User: What surface does this minibinder cover on its target, a DUF6318 domain-containing protein from Geodermatophilaceae?

Target: MTRRWALHVAACLLAGAAVLTGCSEKQAASGSLPTTSSAEPTEDALPPLGPEDLPMPDEARTQDAAGAEAFVRYYIELINRTSTVMDAQPLRDFSDGCRDCDRIAGSIEQDAAAGKTYSGGEITVLGVGEPLMKTGTASMALQVDQAALNVLDASGAIDQEDSSGAYLGLSGGAAVRWNESTDSWLMTALTLE

Starting binder: NKDFIEKFIELYKKLKDGKNEEDRKEFKKLLQEFLDDDDDEDDEEFQQMFFFLLQLYNKLFNQ

Predicted structure:
Amino acid sequence: MTRRWALHVAACLLAGAAVLTGCSEKQAASGSLPTTSSAEPTEDALPPLGPEDLPMPDEARTQDAAGAEAFVRYYIELINRTSTVMDAQPLRDFSDGCRDCDRIAGSIEQDAAAGKTYSGGEITVLGVGEPLMKTGTASMALQVDQAALNVLDASGAIDQEDSSGAYLGLSGGAAVRWNESTDSWLMTALTLE
Amino acid sequence: NKDFIEKFIELYKKLKDGKNEEDRKEFKKLLQEFLDDDDDEDDEEFQQMFFFLLQLYNKLFNQ
Repeated sequence: MTRRWALHVAACLLAGAAVLTGCSEKQAASGSLPTTSSAEPTEDALPPLGPEDLPMPDEARTQDAAGAEAFVRYYIELINRTSTVMDAQPLRDFSDGCRDCDRIAGSIEQDAAAGKTYSGGEITVLGVGEPLMKTGTASMALQVDQAALNVLDASGAIDQEDSSGAYLGLSGGAAVRWNESTDSWLMTALTLE
Repeated sequence: NKDFIEKFIELYKKLKDGKNEEDRKEFKKLLQEFLDDDDDEDDEEFQQMFFFLLQLYNKLFNQ
């Protein structure tokens, strides 16, 4: 966050709801000839991604605005997963060059190595702005709440120094880049403030 | 970049007189130009400013 670039642009417009209607068009195969390929080596069967207890949804596997939004929402759920499993590897696996992603993952890894766990801390997505699309990338505004986070030490006691209260109405953003080799997105920037 | 900030301020002043599709397209175009700017500067500072302007764009023209 750059406080020295503090913005002189005042913007406070309330707006009617205009929700992005994601258009993930799956091509229905319409063969004029009967198919002979019983195991069509088809684009429809994507290899699974993500941890077994929280696999990446198919909705996040399309290269469009709806897929980018679904991926960002999924990444937030990977962060939320840490209240169940102290495993930051998916946060690294699905990011590339994302400093805040690395910072979050590093903090989780450090706490896990110290025998700590988390209770609470759920990040709830209040809204996602229309993604700004470029060739192979998407950027979108986020607004979230985060519930109070209790960090528990190895004995199960609350670590007051590392715990936090709730954060309501955080504004932020996410940027993602399409990875053609896996047919999925990677988080390249994430800000929750 | 100071130059982009000045362009956004000028456009914002015009929007006080009313919003239309041309202004939305101009704002979106400025966002694209900001995003295409050189990455040699502090990426965190540019990213924070970009997300702020993107938040502003969405509040003004999209919900």

Model: Its second and third helices cover a set of strands rich in small side chains, along with the target's Leu132, Lys134 and, on a helix, Arg99. Every structure and outcome here is computed, not measured.

User: The first step is E45S, in the binder's third helix, where Glu45 has no steady target contact. What happens?

Model: Predicted affinity is about the same. The pose shifts, but Ser45 only grazes target Ala6. The start remains the running best.

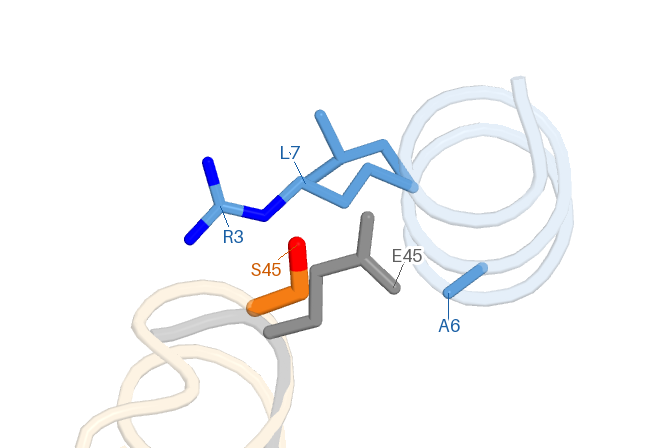
E45S near target Arg3, Ala6 and Leu7, with the old side chain gray, the new one orange and target residues blue. The close-ups each come from a single predicted structure, whose polar contacts are dashed; the text goes by what most predictions agree on, which may be fewer bonds.

User: In the second helix, Lys28 rests against target Leu132. What does K28Y do?

Model: Predicted affinity rises, making this the running best. Tyr28 keeps that contact and hydrogen-bonds to the target's Met133 backbone, while a shifted pose lets binder Tyr57 and Asn58 bond to target Glu130. An aromatic ring plausibly suits the leucine better than lysine does.

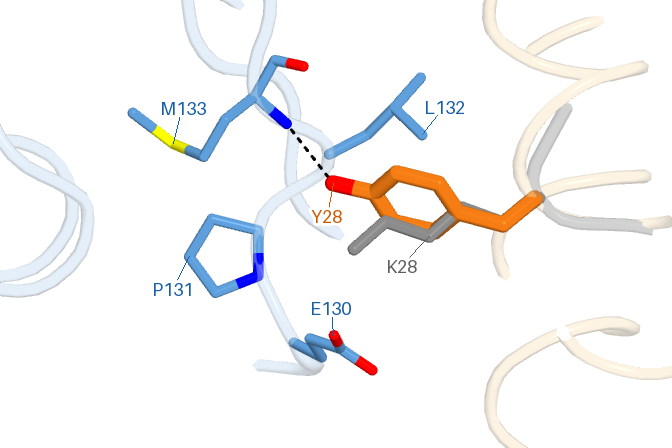
K28Y beside target Glu130, Pro131, Leu132 and Met133.

User: What about Y28V with F50G? Tyr28 meets target Leu132 and Met133, and third-helix Phe50 meets target Leu132 and Ser139.

Model: Predicted binding is far weaker, so neither is kept. No reliable pose emerges. Losing two rings may strip away too much packing, though their effects cannot be separated.

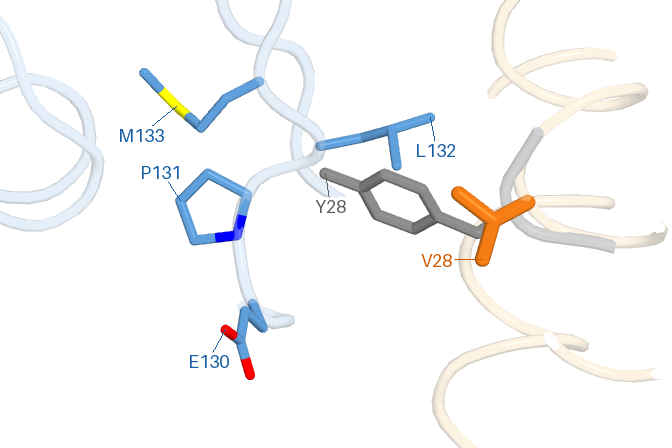
Y28V beside target Glu130, Pro131, Leu132 and Met133.

User: Next are N20T and Q47I. Loop residue Asn20 has no steady contact; third-helix Gln47 touches target Ala189 and hydrogen-bonds to Thr191.

Model: This is a better predicted binder, and both changes carry forward. Thr20 still has no steady partner and Ile47 only brushes those two target residues, so the contacts don't explain the gain.

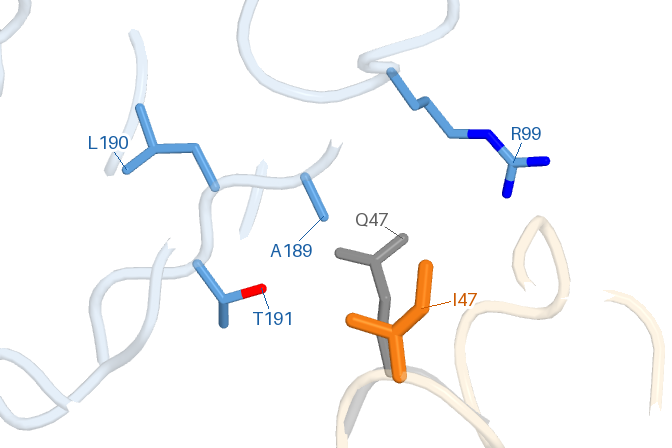
Q47I near target Arg99, Ala189 and Thr191.

User: How do L35Y, D38A and N58Q fare? Second-helix Leu35 touches target Leu132 and Lys134, loop residue Asp38 has no steady partner, and third-helix Asn58 meets target Gly129 and Glu130.

Model: Predicted affinity increases, and all three join the running best. In a shifted pose, Tyr35 lies along target Leu132 through Lys134 and hydrogen-bonds to Lys134, Thr137, Ala138 and Ser139. Ala38's backbone bonds to target Lys134, and Gln58 to target Gln143. Binder Glu41 gains a salt bridge, while Tyr28 loses its hydrogen bonds. The wider polar network may explain the gain, but no change is isolated.

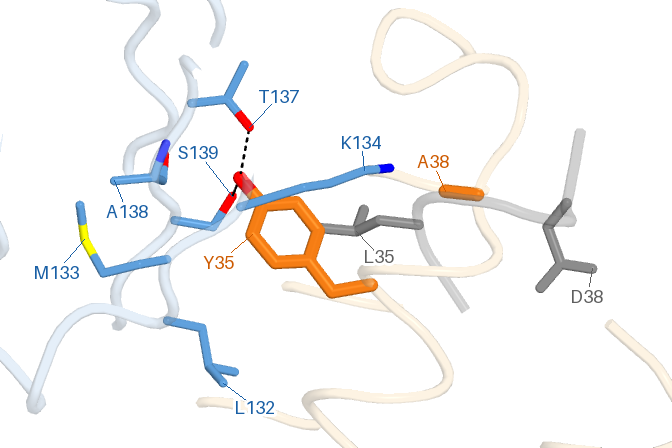
L35Y and D38A with target Leu132, Lys134, Thr137 and Ser139.

User: And E41P with M49V? Loop residue Glu41 makes that salt bridge to target Lys134 and bonds to Thr137; third-helix Met49 has no steady contact.

Model: Predicted binding holds level, and neither is adopted. Pro41 just skims target Thr137, but new bonds from binder Asp36 to target Lys134 and binder Asp42 to target Thr188 may compensate.

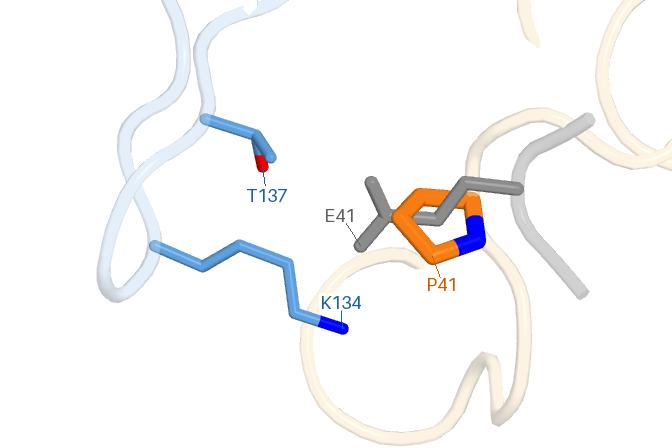
E41P beside target Lys134 and Thr137.

User: Glu10, in the first helix, has no lasting target contact. Does E10K matter?

Model: Predicted affinity hardly moves, so Glu10 stays. Lys10 finds no partner either, probably leaving the charge reversal too remote to count.

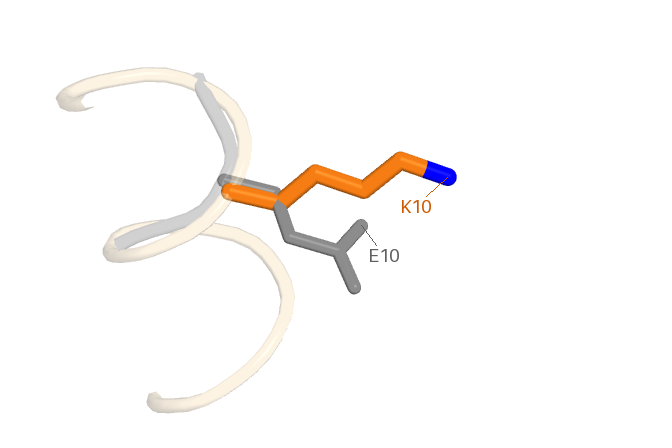
E10K, with no target residue close enough to draw.

User: What of F52Q and L54Y in the third helix? Phe52 has no steady contact, while Leu54 sits against target Leu132, Ser139 and Met140.

Model: The pair is expected to hurt badly and is dropped. There is no trustworthy pose to inspect. Tyrosine may be too bulky for the leucine's place, or Phe52 may support the binder's fold.

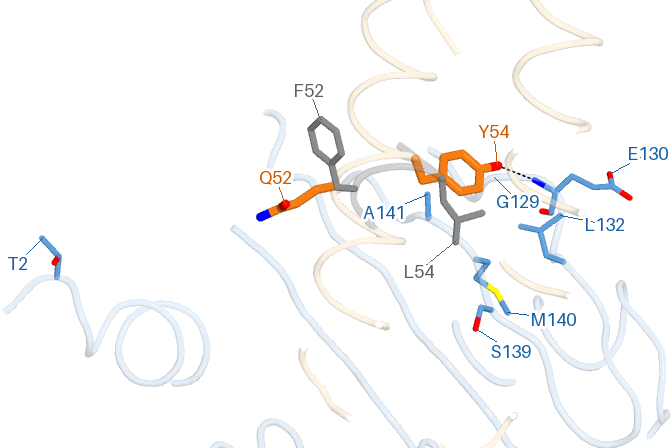
L54Y and F52Q near target Leu132, Ser139, Met140 and Ala141.

User: The next step combines Y28F, L31G and A38L. Tyr28 and its helix neighbor Leu31 touch target Leu132, and Ala38's backbone bonds to target Lys134.

Model: Predicted affinity falls sharply, and the running best stands. The binder cannot be placed with confidence. Glycine could remove packing and loosen the helix, though the other changes may contribute.

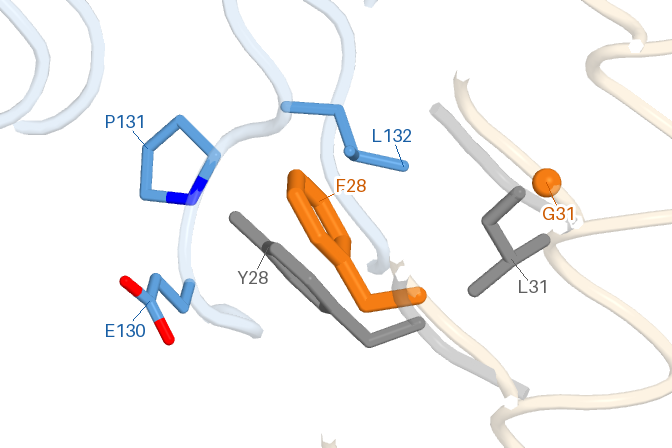
Y28F and L31G, overlaid on the earlier pose, near target Glu130, Pro131 and Leu132.

User: How about L31A with F51I? Leu31 touches target Leu132, and third-helix Phe51 covers target Gly173, Ala174, Ala175, Ala189 and Thr191.

Model: That is a much poorer predicted binder, and it is set aside. Ala31 still reaches the leucine, but Ile51 retains only target Gly173, and the shifted pose loses binder Glu41's salt bridge. A flat ring probably covers these small residues better than a branched chain.

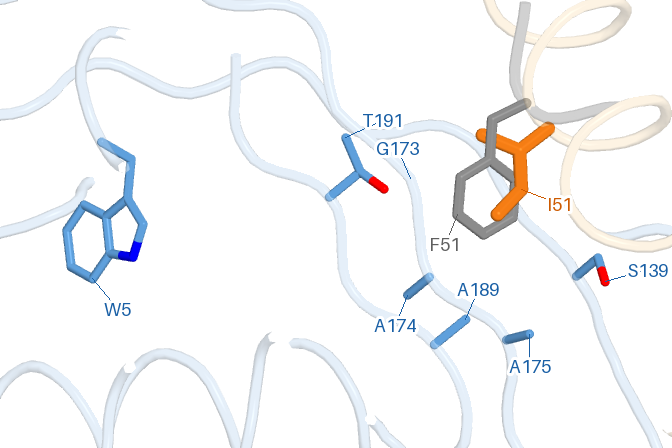
F51I facing target Gly173, Ala174, Ala175, Ala189 and Thr191.

User: What do A38S, E41P and I47Q do together? Ala38 bonds to target Lys134, Glu41 engages target Lys134 and Thr137, and Ile47 touches target Ala189.

Model: Predicted affinity is essentially unchanged, so none carries forward. Ser38 adds a bond to target Lys134, Pro41 rests on target Thr137, and Gln47 bonds to target Ser139 while touching Ala175 and Ala189. These gains may offset the lost salt bridge.

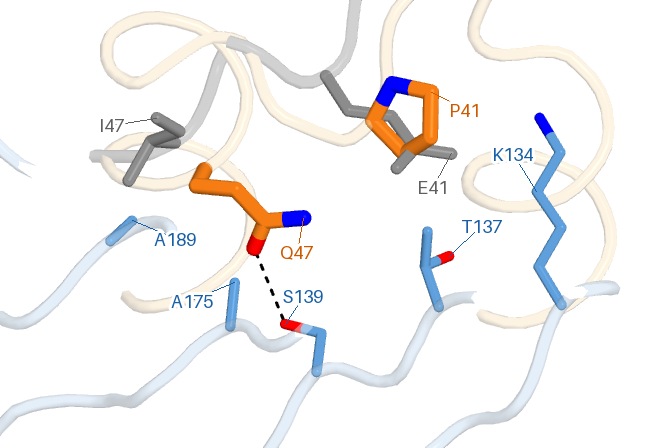
E41P and I47Q near target Lys134, Thr137, Ser139, Ala175 and Ala189.

User: Suppose F51I comes with E44Y? Phe51 covers its patch of small residues, and third-helix Glu44 forms a salt bridge with target Arg99.

Model: Predicted affinity decreases steeply, so neither stays. Tyr44 touches target Arg99 and Ala189 without the charge pairing, and Ile51 reaches only target Gly173 and Ala174 as the pose moves. F51I is now a suspect in two large losses, although it is not tested alone.

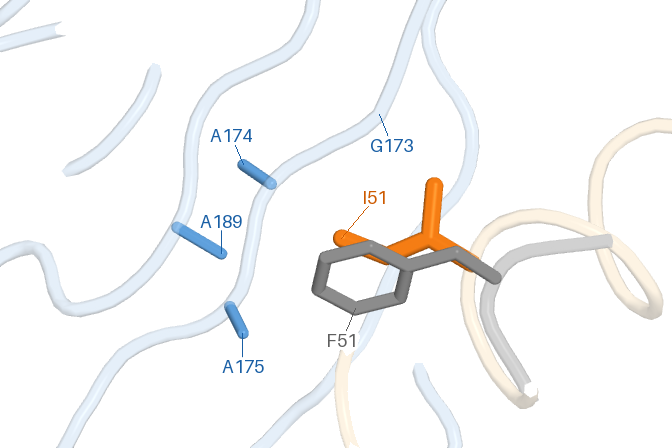
F51I facing target Gly173, Ala174, Ala175 and Ala189.

User: And L31I, Y35T and E41H? Leu31 meets target Leu132, Tyr35 spans target Leu132 to Lys134 and Thr137 to Ser139, and Glu41 engages target Lys134 and Thr137.

Model: Predicted binding is much weaker, and all are discarded. In a shifted pose, Ile31 keeps its contact, Thr35 only bonds to target Lys134, and His41 has no lasting partner. The shrunken network is the likely cause.

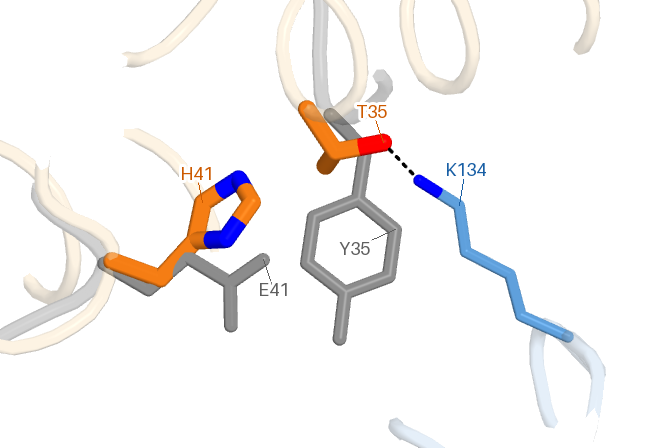
Y35T and E41H near target Lys134.

User: What about E41P with F50N? Glu41 has those same partners, and Phe50 leans on target Ser139.

Model: The pair is expected to help and enters the running best. Asn50 hydrogen-bonds to that serine, while Pro41 skims target Thr137. Binder Tyr28, Asp36 and Asp42 gain bonds to target Pro131, Lys134 and Thr188, respectively. Earlier steps containing E41P come out level, hinting that asparagine suits the serine, but F50N is not isolated.

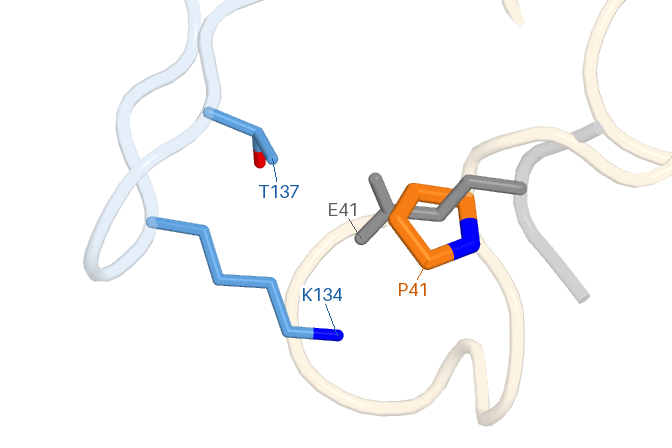
E41P beside target Lys134 and Thr137.

User: Tyr35 still lies across target Leu132 to Lys134 and Thr137 to Ser139. How does Y35E fare?

Model: Predicted affinity stays about even, and Tyr35 remains. As the pose shifts, Glu35 touches target Leu132, forms a salt bridge with Lys134 and bonds to Ser139. Charge pairing may make up for the lost ring.

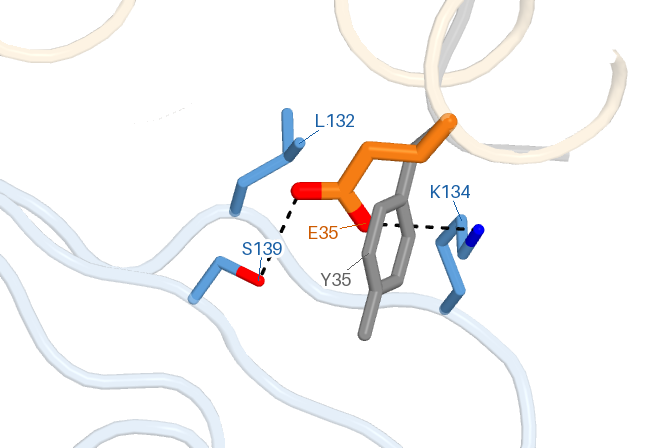
Y35E with target Leu132, Lys134 and Ser139.

User: Loop residue Asp42 has a salt bridge to target Arg177 and a hydrogen bond to Thr188. What does D42T do?

Model: Predicted affinity falls, so Asp42 is kept. Thr42 holds neither partner, and binder Tyr35 loses its backbone bond to target Lys134. The negative charge probably anchors this loop.

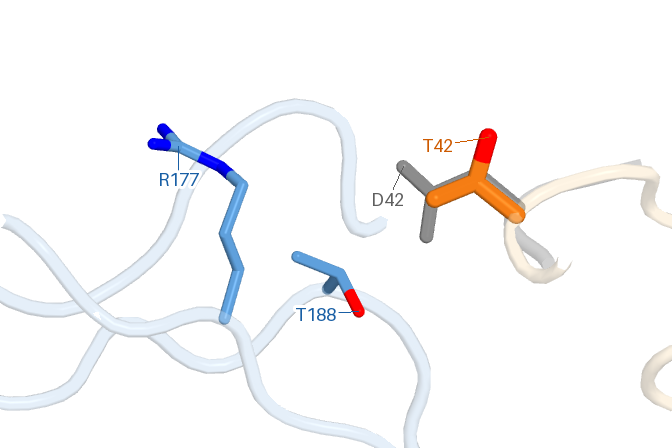
D42T near target Arg177 and Thr188.

User: And Q55I? Third-helix Gln55 hydrogen-bonds to target Ser171 and the backbones of Leu142 and Gly172.

Model: Predicted binding is much the same, leaving Gln55 in place. Ile55 rests against target Ser171 and Gly172, perhaps trading hydrogen bonds for comparable packing.

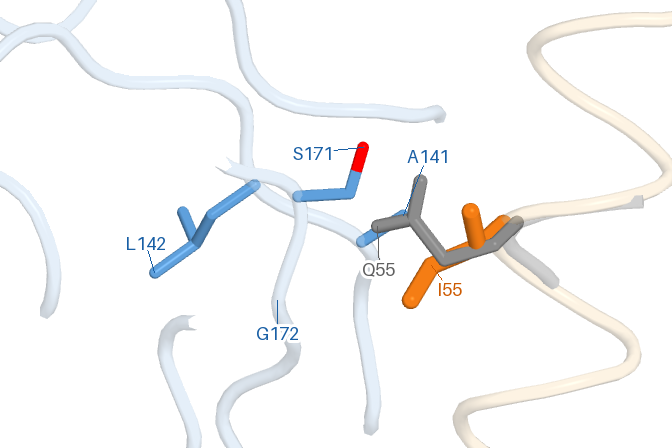
Q55I near target Ala141, Leu142, Ser171 and Gly172.

User: Which design is best overall?

Model: The one carrying N20T, K28Y, L35Y, D38A, E41P, Q47I, F50N and N58Q. It is a far better predicted binder than the start, with a confidently modelled interface.

Final binder: NKDFIEKFIELYKKLKDGKTEEDRKEFYKLLQEFYDDADDPDDEEFIQMNFFLLQLYQKLFNQ

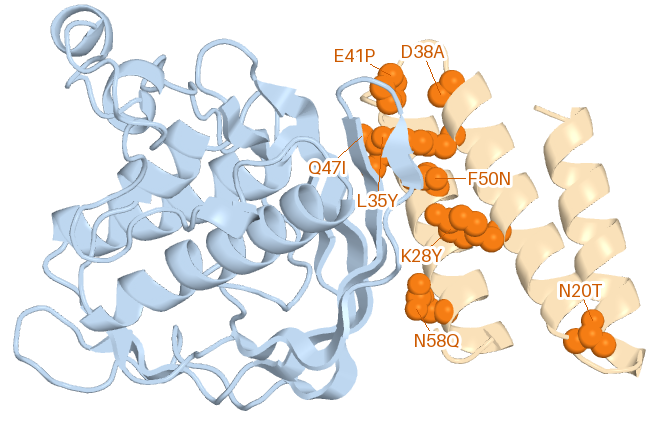
The final complex, with the target pale blue, the binder pale orange and side chains that differ from the start as orange spheres.

User: So what does this target want from a binder?

Model: The predictions favor a flat ring at binder position 51, over the target's glycine and alanines, and packing from Tyr28, Leu31 and Leu54 around target Leu132. Position 35 takes tyrosine or glutamate beside target Lys134. Acidic Asp42 and Glu44 pair with target Arg177 and Arg99, with the evidence clearest for Asp42. Asn50 offers a hydrogen bond to target Ser139, and position 55 accepts glutamine or isoleucine.

They disfavor replacing Asp42 with threonine. Judging only from combined changes, they also argue against isoleucine at 51, small residues at 28, 31 or 35, glycine at 50 and tyrosine at 54.